A nanobody against copper-transporting ATPase

Target, copper-transporting ATPase (possibly one domain of it): MSERTLQVNGMTCEGCEASVSRILAAINGVEEVRASAPAGTVTVELSEDVPDEMLRAAVEGAGFSVAGD

Starting binder, a nanobody numbered straight along its chain: QVKLEESGGGLVQAGGSLRLSCAASERLSSYFAMAWFRQAPGAEREFVAVIIWRTGKTYYADSVKGRFTISRDNAKVTVYLQMNNLKREDTAVYFCAVFLIFEDGDGLYGYQYWGQGTQVTVSS

This is the structural model for those sequences.
Amino acid sequence: MSERTLQVNGMTCEGCEASVSRILAAINGVEEVRASAPAGTVTVELSEDVPDEMLRAAVEGAGFSVAGD
Amino acid sequence: QVKLEESGGGLVQAGGSLRLSCAASERLSSYFAMAWFRQAPGAEREFVAVIIWRTGKTYYADSVKGRFTISRDNAKVTVYLQMNNLKREDTAVYFCAVFLIFEDGDGLYGYQYWGQGTQVTVSS
Repeated sequence: MSERTLQVNGMTCEGCEASVSRILAAINGVEEVRASAPAGTVTVELSEDVPDEMLRAAVEGAGFSVAGD
Repeated sequence: QVKLEESGGGLVQAGGSLRLSCAASERLSSYFAMAWFRQAPGAEREFVAVIIWRTGKTYYADSVKGRFTISRDNAKVTVYLQMNNLKREDTAVYFCAVFLIFEDGDGLYGYQYWGQGTQVTVSS
């Protein structure tokens, strides 16, 4: 298992954390998701090599942005 | 319910080429990615390629970079995998997958749908 952290803008409430977590968890190879709106971070635990761009696409699909575009 | 139909698999000699196709049964604005995965006998399913629906950006597993190309038909919900310079190690069942985001009553949810797979066999 590996771990990856993304810097995510736009999460302003607890419901936003749950939404981004559910969306990322739908990606094959994502086992756990920990989102923190106060920190502006999303950490994922991966069971396989998931491309960063898949993770970015999911966050952007939820209406948030990933820093360092 | 989205149904995926893969085609184009078969038997090919090493060094050869094949083109896989995957067509989705519904055109939904909630798609965010379409991808190919593969599973060799006795192995775990592994990522091959992904195309981001709205931007057209593509990403590949290291094992296939430079040999495989994922693309899509803008007029249809269809994605292709062009496989060149095939190796015996590419022998697997190839699965097409789509990833969607839907809003439900308490927020956004992610969903995925998978095809039944198409066999690619690379011989010497």

Every structure and every binding outcome below is computed; nobody has made these binders or tested them in the laboratory.

1. Q: The starting design is the first template. In its CDR3, Gly107 makes only slight contact with the target's Ser19 and Arg22. Next to it, Leu108 hydrogen-bonds through its backbone to the same two residues and lays its side chain against Ser19, Ile23 and Ala62. Does the variant with glycine 107 to leucine and leucine 108 to tyrosine show enhanced predicted affinity over the template?
A: No, diminished, according to the prediction. The model settles on no reliable placement, so the new contacts cannot be read. One possible reason is size: tyrosine is bulkier than the leucine that fitted here. The two mutations are not separated, and the template stays as it was.

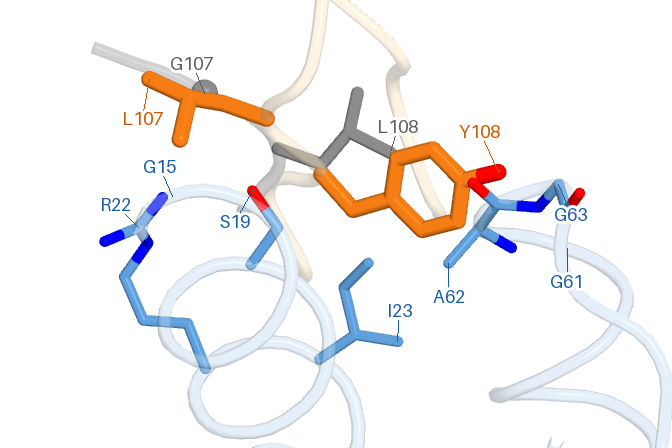
Close-up of glycine 107 to leucine and leucine 108 to tyrosine, laid onto the earlier design's pose, with target residues including Ser19, Arg22, Ile23 and Ala62; the old side chains are gray, the new ones orange and the target's residues blue. Only one of the repeated predictions is pictured each time, with dashes for its possible hydrogen bonds; the text follows the consensus of the predictions, so the two can differ.

2. Q: Also in CDR3, the binder's Asp106 hydrogen-bonds through its backbone to the target's Arg22, while Leu108 keeps the contacts just described. Do aspartate 106 to glycine and leucine 108 to asparagine together confer improved recognition of the target?
A: No, predicted recognition worsens. Again the model gives no dependable pose from which to read contacts. Asparagine is polar, so it probably suits the nonpolar Ile23 and Ala62 less well than leucine does, though the glycine may contribute too. The template is unchanged.

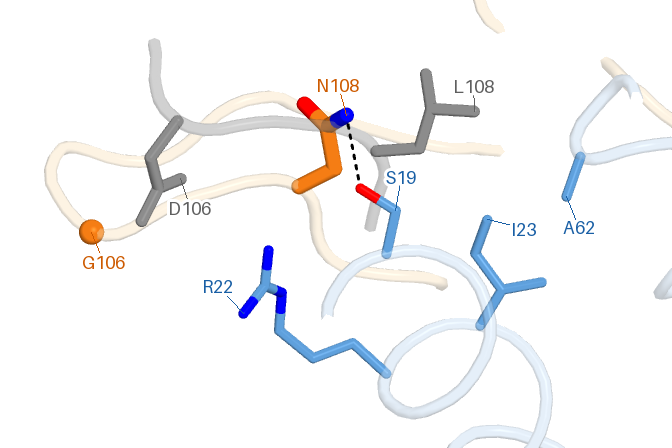
Close-up of leucine 108 to asparagine and aspartate 106 to glycine, with the target's Ser19, Arg22, Ile23 and Ala62.

3. Q: Two more CDR3 mutations are aspartate 104 to glutamate and glutamine 112 to leucine. Asp104 has no lasting contact with the target, and Gln112 only grazes Ala26 and Asn28. Is the double variant still predicted to hold onto the target as well as before?
A: Yes, and even better, by prediction. Glu104 still touches nothing steadily, while Leu112 brushes Ala26, Ile27 and Asn28. Elsewhere, the binder's Phe37 now rests on the target's Pro51, Ile52 reaches Glu60 and Tyr59 reaches Arg56, although Phe32 loses Ala58 and Phe99 loses Met54. A nonpolar side chain at 112 may suit the neighbouring Ala26 and Ile27. Both mutations enter the template.

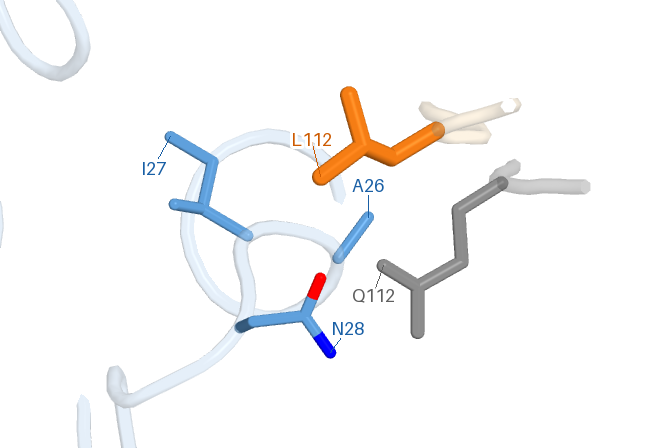
Close-up of glutamine 112 to leucine, with the target's Ala26, Ile27 and Asn28.

4. Q: In the updated template, the binder's Ile101 in CDR3 packs against the target's Ile23, Gly61 and Ala62. Ala35 in CDR1 lightly touches Met54, and Gly110 in CDR3 skims Arg22, Ile23 and Ala26. Could you give me your best estimate of whether alanine 35 to glycine, isoleucine 101 to valine and glycine 110 to aspartate strengthen, weaken or preserve binding to the target?
A: They weaken it, and by a large margin, in this computed estimate. No trustworthy pose emerges. Aspartate brings a charge close to nonpolar Ile23 and Ala26, which is one plausible cost, but the three mutations cannot be told apart. The template carries on without them.

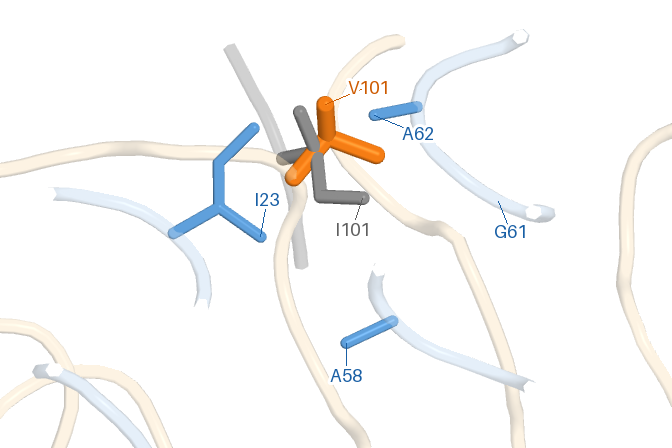
Close-up of isoleucine 101 to valine, laid onto the earlier design's pose, with the target's Ile23, Ala58, Gly61 and Ala62.

5. Q: The binder's Gly107 still lies lightly against the target's Ser19 and Arg22, and Leu112 against Ala26, Ile27 and Asn28. True or false: glycine 107 to asparagine with leucine 112 to isoleucine would boost the binder's predicted affinity for the target.
A: False; predicted affinity goes down, and steeply. The model offers no pose to explain the fall. Isoleucine is as nonpolar as leucine, so a loss of greasy character at 112 is not the answer; its different shape or the polar asparagine at 107 could be. Neither mutation is kept.

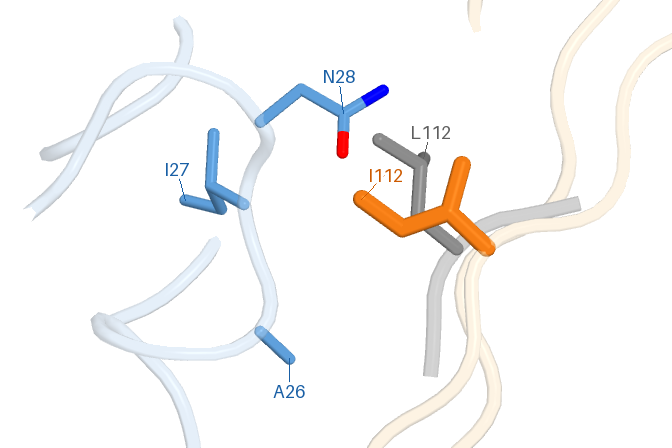
Close-up of leucine 112 to isoleucine, with the target's Ala26, Ile27 and Asn28.

6. Q: In CDR2, the binder's Val50 packs on the target's Met54 and Ala57, while Lys57 forms a salt bridge with Glu60. How is the predicted thermodynamic favourability of binding affected by valine 50 to tyrosine and lysine 57 to isoleucine?
A: It goes down, on this prediction. Tyr50 makes plenty of contacts, packing on Glu53, Arg56, Ala57 and Glu60 and hydrogen-bonding to Glu60, but Ile57 only grazes Glu60. The whole pose shifts: Phe47 leaves Pro51 and Met54, and Tyr59 loses its hydrogen bond to Glu60, even as Leu108 gains Arg22 and Gly110 gains a backbone-to-backbone hydrogen bond with Ala26. Losing the positive charge opposite Glu60 probably hurts, though tyrosine 50 may share the blame. The template stands.

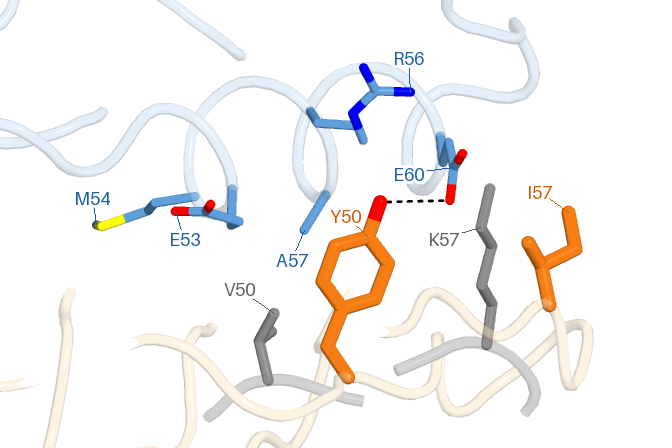
Close-up of valine 50 to tyrosine and lysine 57 to isoleucine, with the target's Glu53, Met54, Arg56, Ala57 and Glu60.

7. Q: Val50 packs on the target's Met54 and Ala57, and its CDR2 neighbour Ile52 on Ala57 and Glu60. Does the variant with valine 50 to tryptophan and isoleucine 52 to tyrosine show enhanced predicted affinity over the template?
A: No, it is much diminished in the prediction, and no reliable pose is found. Two large aromatic side chains replace two medium-sized ones, so crowding against the target's helix is a reasonable guess. Valine 50 and isoleucine 52 remain.

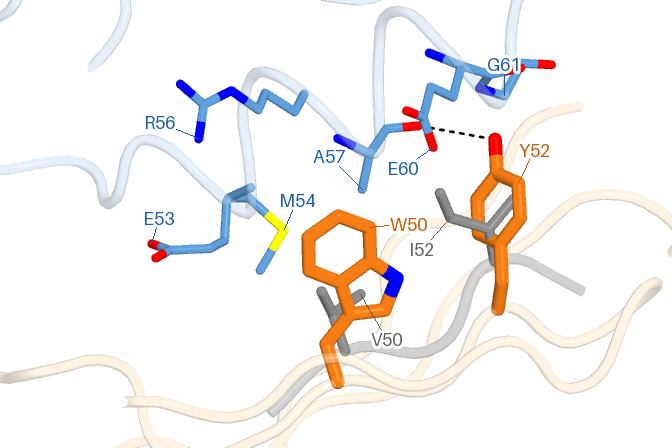
Close-up of isoleucine 52 to tyrosine and valine 50 to tryptophan, with target residues including Glu53, Met54, Ala57 and Glu60.

8. Q: The binder's Arg54, in CDR2, hydrogen-bonds through its side chain to the backbone of the target's Glu60. In CDR3, Tyr109 packs on Arg22 and Leu112 brushes Ala26, Ile27 and Asn28. Do arginine 54 to isoleucine, tyrosine 109 to histidine and leucine 112 to isoleucine confer improved recognition of the target?
A: No, predicted recognition becomes far worse, with no settled pose to inspect. Isoleucine cannot form the side-chain hydrogen bond that Arg54 made, which may account for part of the loss. How much each mutation costs is unknown, and the template is left alone.

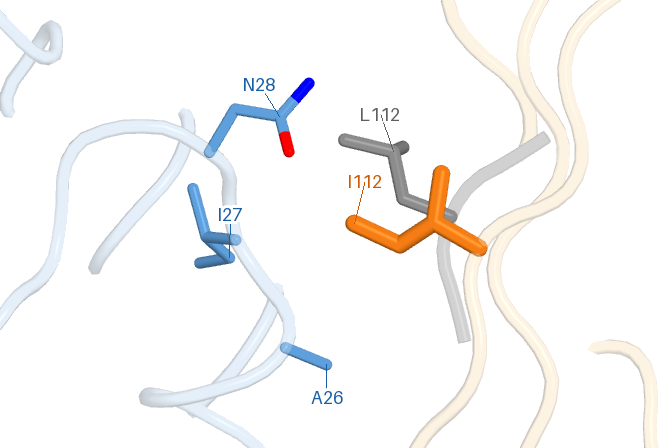
Close-up of leucine 112 to isoleucine, with the target's Ala26, Ile27 and Asn28.

9. Q: One mutation stands alone here: alanine 33 to isoleucine, in CDR1. Ala33 hardly reaches the target, with only a light touch on Ala57. Is the variant still predicted to hold onto the target as well as before?
A: Yes, and even better, the model predicts. Ile33 packs on Met54 and Ala57, and the binder's Tyr59 also comes to rest on Ala57. The likely reason is that a larger nonpolar side chain covers more of this nonpolar patch. Isoleucine 33 joins the template.

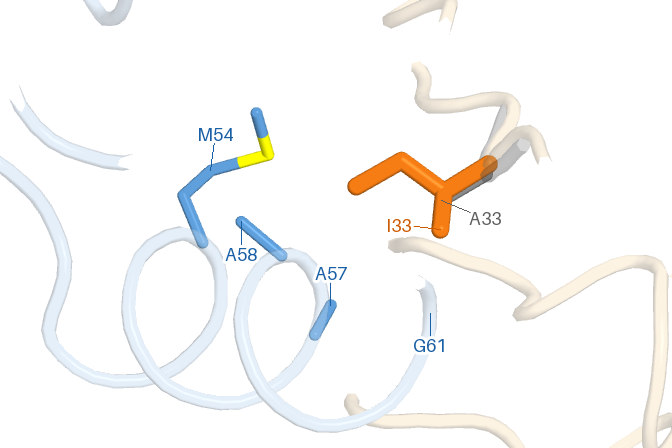
Close-up of alanine 33 to isoleucine, with the target's Met54, Ala57, Ala58 and Gly61.

10. Q: Tyr59 in CDR2 packs on the target's Glu53, Arg56, Ala57 and Glu60 and hydrogen-bonds to Glu60. Tyr31 in CDR1 grazes Gly61 and Ala62, and Leu108 in CDR3 contacts Ser19, Arg22 and Ile23. Could you give me your best estimate of whether tyrosine 31 to glycine, tyrosine 59 to serine and leucine 108 to histidine strengthen, weaken or preserve binding?
A: They weaken it greatly, by this computed estimate. His108 keeps the contacts of the leucine, and Gly31 still touches Gly61, but Ser59 holds only Glu53. Phe47 and Val50 also lose Met54, while Leu112 gains Asn28. The small serine cannot replace the broad reach of tyrosine, a probable though not isolated cause. The template does not change.

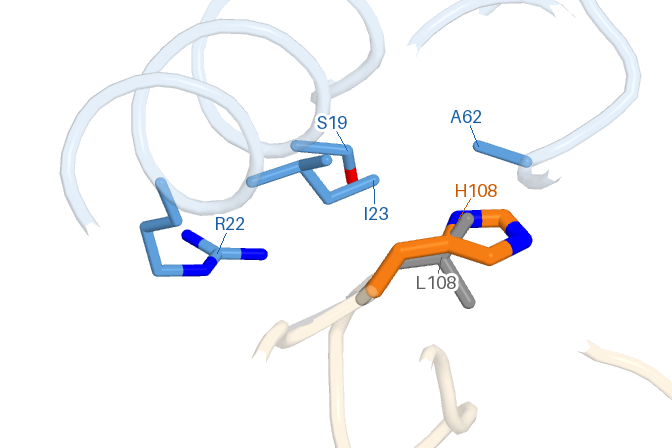
Close-up of leucine 108 to histidine, with the target's Ser19, Arg22, Ile23 and Ala62.

11. Q: In CDR3, Gly107 touches the target's Ser19 and Arg22 lightly, and Tyr111 does the same to Ala26. True or false: glycine 107 to leucine with tyrosine 111 to glutamate would boost the binder's predicted affinity for the target.
A: False; predicted affinity stays about level. Leu107 now packs on Gly15 and Arg22, but the backbone of Leu108 gives up its hydrogen bond to Arg22, and Glu111 meets Ala26 as faintly as tyrosine did. The gain and the loss may offset each other. The pair is not carried forward.

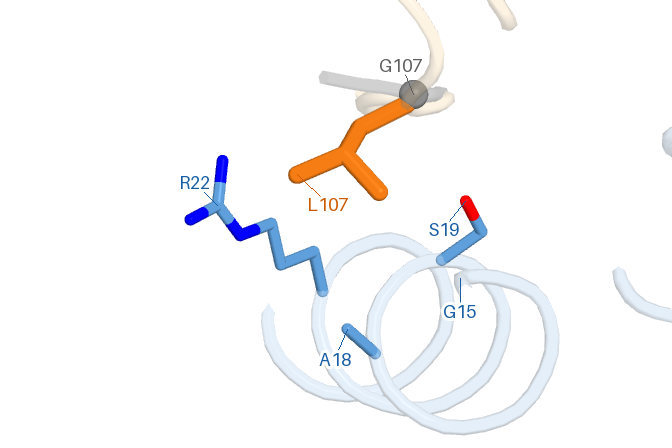
Close-up of glycine 107 to leucine, with the target's Gly15, Ala18, Ser19 and Arg22.

12. Q: Tyrosine 59 to threonine is tried by itself. Tyr59 still packs on the target's Glu53, Arg56, Ala57 and Glu60, with a hydrogen bond to Glu60. How is the predicted favourability of binding affected?
A: It goes down, in the model's estimate. Thr59 keeps only Glu53; Phe47 and Val50 also come away from Met54, and Leu112 picks up Asn28. Threonine is smaller and has no aromatic ring, so it likely cannot span the same surface. Tyrosine 59 stays in the template.

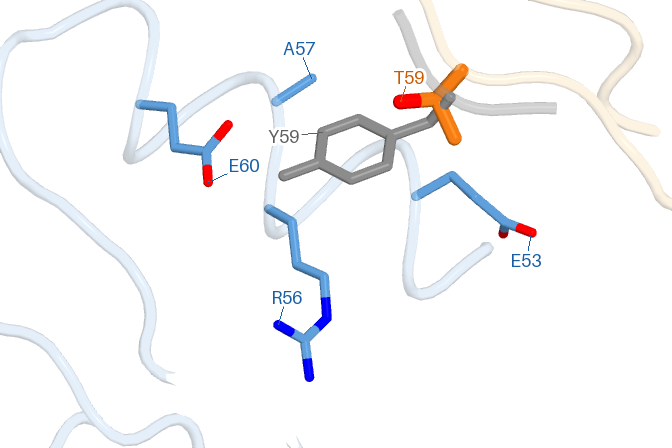
Close-up of tyrosine 59 to threonine, with the target's Glu53, Arg56, Ala57 and Glu60.

13. Q: The binder's Tyr109 packs on the target's Arg22, and Leu112 lightly meets Ala26 and Asn28, both from CDR3. Does the variant with tyrosine 109 to phenylalanine and leucine 112 to asparagine show enhanced predicted affinity over the template?
A: No, the prediction has it diminished. Phe109 still packs on Arg22, and the side chain of Asn112 even hydrogen-bonds to the backbone of Ala26. Yet Ile33 loses Met54 and Tyr59 loses its packing on Glu60, and the new hydrogen bond apparently does not make up for this. The template is retained.

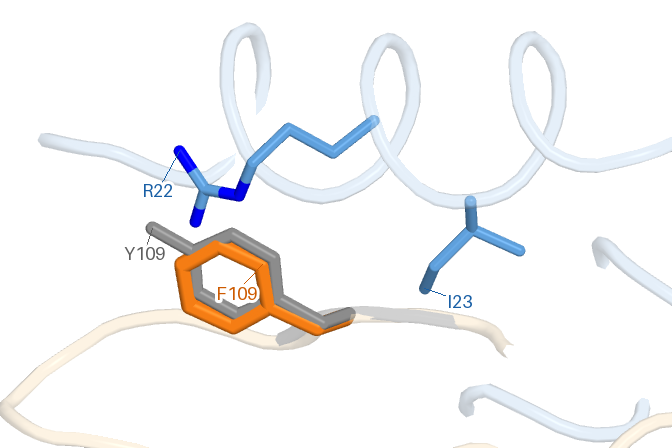
Close-up of tyrosine 109 to phenylalanine, with the target's Arg22 and Ile23.

14. Q: Three CDR3 residues change together. Phe99 packs on the target's Ile23, Ala26, Ile27 and Ala58, Asp106 forms a salt bridge with Arg22, and Gly107 just touches Ser19 and Arg22. Do phenylalanine 99 to leucine, aspartate 106 to glycine and glycine 107 to leucine confer improved recognition of the target?
A: Yes, predicted recognition improves. Leu99 keeps only Ile27 and Ala58, Gly106 has no steady contact, and Leu107 packs on Gly15, while Leu108 loses its backbone hydrogen bond to Arg22. More contacts are lost than gained, so they do not explain the improvement. All three mutations enter the template as a set.

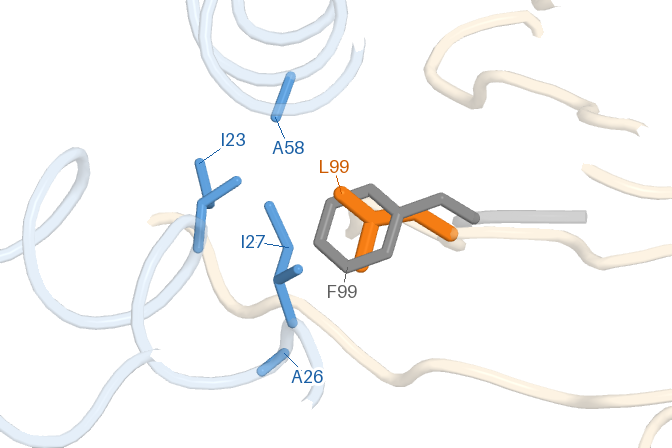
Close-up of phenylalanine 99 to leucine, with the target's Ile23, Ala26, Ile27 and Ala58.

15. Q: Phe102 in CDR3 has no lasting contact with the target, and Tyr111 only skims Ala26. With phenylalanine 102 to leucine and tyrosine 111 to glutamate, is the binder still predicted to hold on as well as before?
A: Yes, and even better, by the computed ranking. Neither new residue changes its own contacts: Leu102 has none that last, and Glu111 still skims Ala26. Nearby, Leu107 gains Ala18 while Leu108 loses Ala62. These small shifts leave the improvement largely unexplained. Both mutations are carried forward.

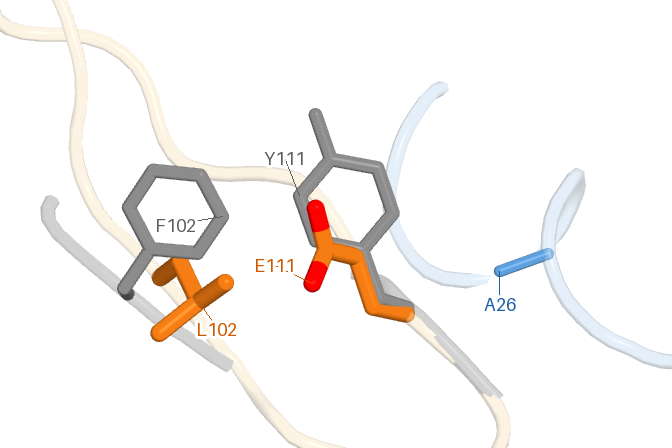
Close-up of tyrosine 111 to glutamate and phenylalanine 102 to leucine, with the target's Ala26.

16. Q: Ile101 in CDR3 packs on the target's Ile23, Gly61 and Ala62, and Tyr31 in CDR1 lightly touches Gly61 and Ala62. Could you give me your best estimate of whether tyrosine 31 to arginine and isoleucine 101 to glycine strengthen, weaken or preserve binding?
A: They weaken it, by this modelled estimate. Arg31 touches the same residues as tyrosine did, but Gly101 has only a faint contact with Ile23, and Leu108 gains Ala62. Removing the nonpolar side chain at 101 is the likelier cause, though arginine may matter too. The template keeps its tyrosine and isoleucine.

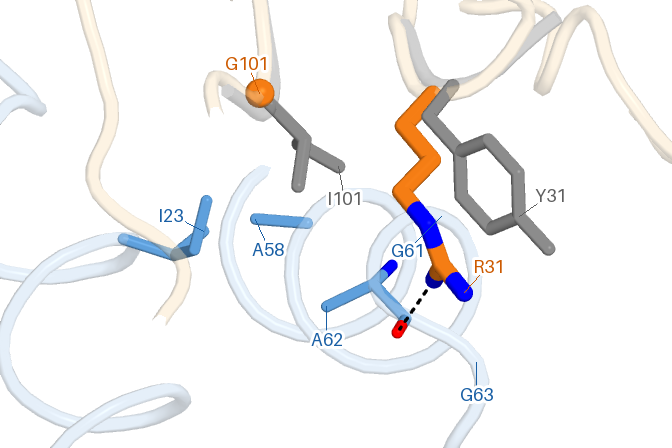
Close-up of isoleucine 101 to glycine and tyrosine 31 to arginine, with target residues including Ile23, Ala58, Gly61 and Ala62.

17. Q: The binder's Ile33, in CDR1, packs on the target's Met54, Ala57 and Ala58, and Leu99, in CDR3, on Ile27 and Ala58. True or false: isoleucine 33 to threonine with leucine 99 to phenylalanine would boost the binder's predicted affinity.
A: False; predicted affinity goes down. Thr33 holds only Ala57, whereas Phe99 spreads over Ile23, Ala26, Ile27 and Ala58. The wider contact at 99 does not rescue the variant, and the more polar threonine probably fits the Met54 patch less well. Neither mutation is adopted.

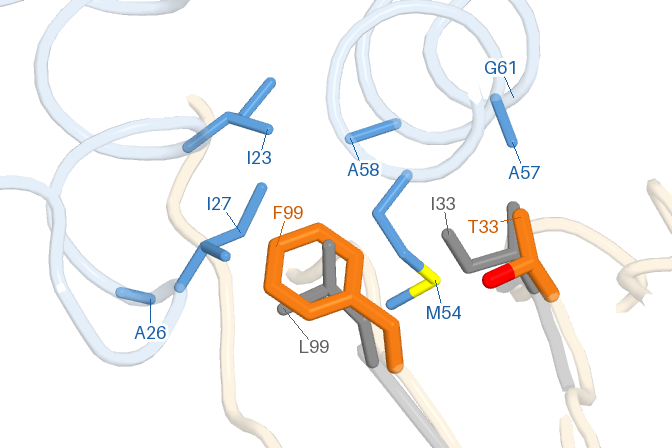
Close-up of leucine 99 to phenylalanine and isoleucine 33 to threonine, with target residues including Ile23, Ile27, Met54, Ala57 and Ala58.

18. Q: Three CDR3 positions take large aromatic residues: isoleucine 101 to phenylalanine, tyrosine 109 to tryptophan and glycine 110 to phenylalanine. Ile101 packs on the target's Ile23, Gly61 and Ala62, Tyr109 packs on Arg22, and Gly110 skims Arg22, Ile23 and Ala26. How is the predicted favourability of binding affected?
A: It goes down sharply, according to the model, which finds no dependable pose. So much added bulk probably cannot fit where the loop already lies close to the target, but no single mutation can be blamed. The template is unaltered.

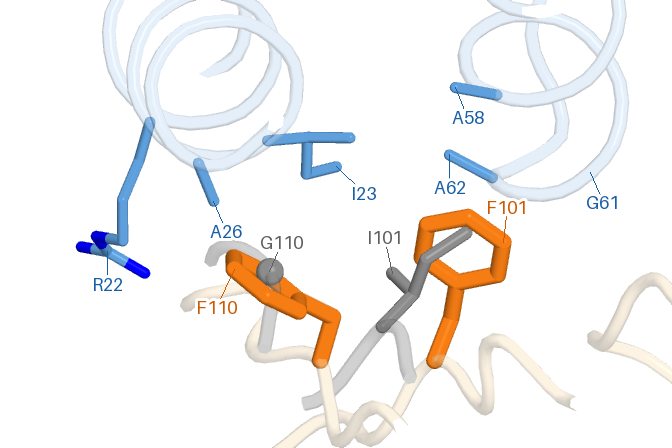
Close-up of isoleucine 101 to phenylalanine and glycine 110 to phenylalanine, with target residues including Arg22, Ile23, Ala26 and Ala62.

19. Q: The binder's Val50, in CDR2, packs on the target's Glu53, Met54 and Ala57, and Ile101, in CDR3, on Ile23, Gly61 and Ala62. Does the variant with valine 50 to proline and isoleucine 101 to proline show enhanced predicted affinity over the template?
A: No, predicted affinity is far lower, and no credible pose is found. Proline restricts the backbone, so it may disturb both loops, though the separate effects are unknown. Both prolines are rejected.

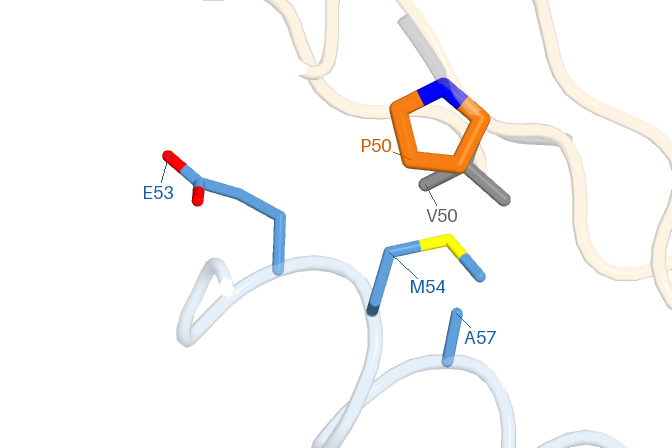
Close-up of valine 50 to proline, laid onto the earlier design's pose, with the target's Glu53, Met54 and Ala57.

The best design is therefore the template left by the phenylalanine 102 and tyrosine 111 mutations, and it is predicted to bind far better than the starting design: QVKLEESGGGLVQAGGSLRLSCAASERLSSYFIMAWFRQAPGAEREFVAVIIWRTGKTYYADSVKGRFTISRDNAKVTVYLQMNNLKREDTAVYFCAVLLILEEGGLLYGELYWGQGTQVTVSS

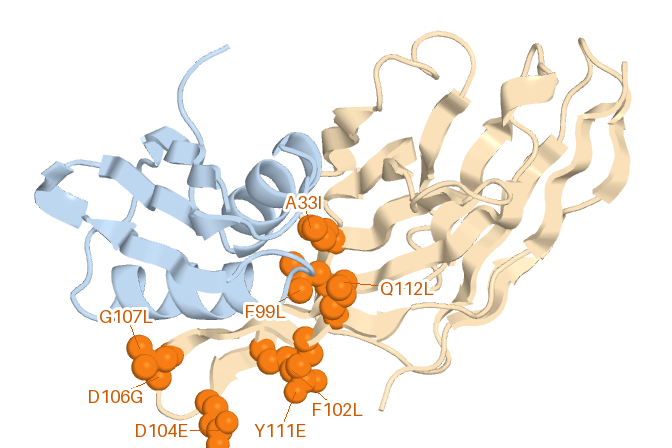
The whole final complex, with the target in pale blue, the binder in pale orange and the side chains that differ from the start as orange spheres.

Q: What does this target want from a binder?
A: The predictions favor a nonpolar surface with a few polar anchors at its edge. Position 33 is the clearest lesson: isoleucine, tested alone, improves on alanine by covering Met54 and Ala57. Tyrosine at 59 is the other, since threonine alone is worse; it packs on Glu53, Arg56 and Ala57 and hydrogen-bonds to Glu60. Around them, Phe37 and Phe47 cover Pro51 and Met54, and medium-sized nonpolar residues serve at 50, 52 and 101. Every replacement tried at those three lowers the prediction, but always alongside another mutation.

Near Glu60, it seems sensible to keep Lys57 for its salt bridge and Arg54 for its hydrogen bond. Toward Arg22, tyrosine at 109 is the safe choice, though its replacements were never tested alone. Leucine at 108 looks best for Ser19 and Ile23, with the same caution. Leucine at 107 can reach Gly15 and Ala18, and it appears in both losing and winning combinations, so its partners matter. Leucine at 99, 102 and 112, glycine at 106 and glutamate at 104 and 111 belong to the best design, but their separate worth is unproven.

The predictions advise against shrinking tyrosine 59, putting threonine at 33, crowding 50 and 52 with large aromatics, or placing proline at 50 and 101 together. They also show that counting contacts is not enough: some variants gain contacts and fall, while others lose contacts and rise.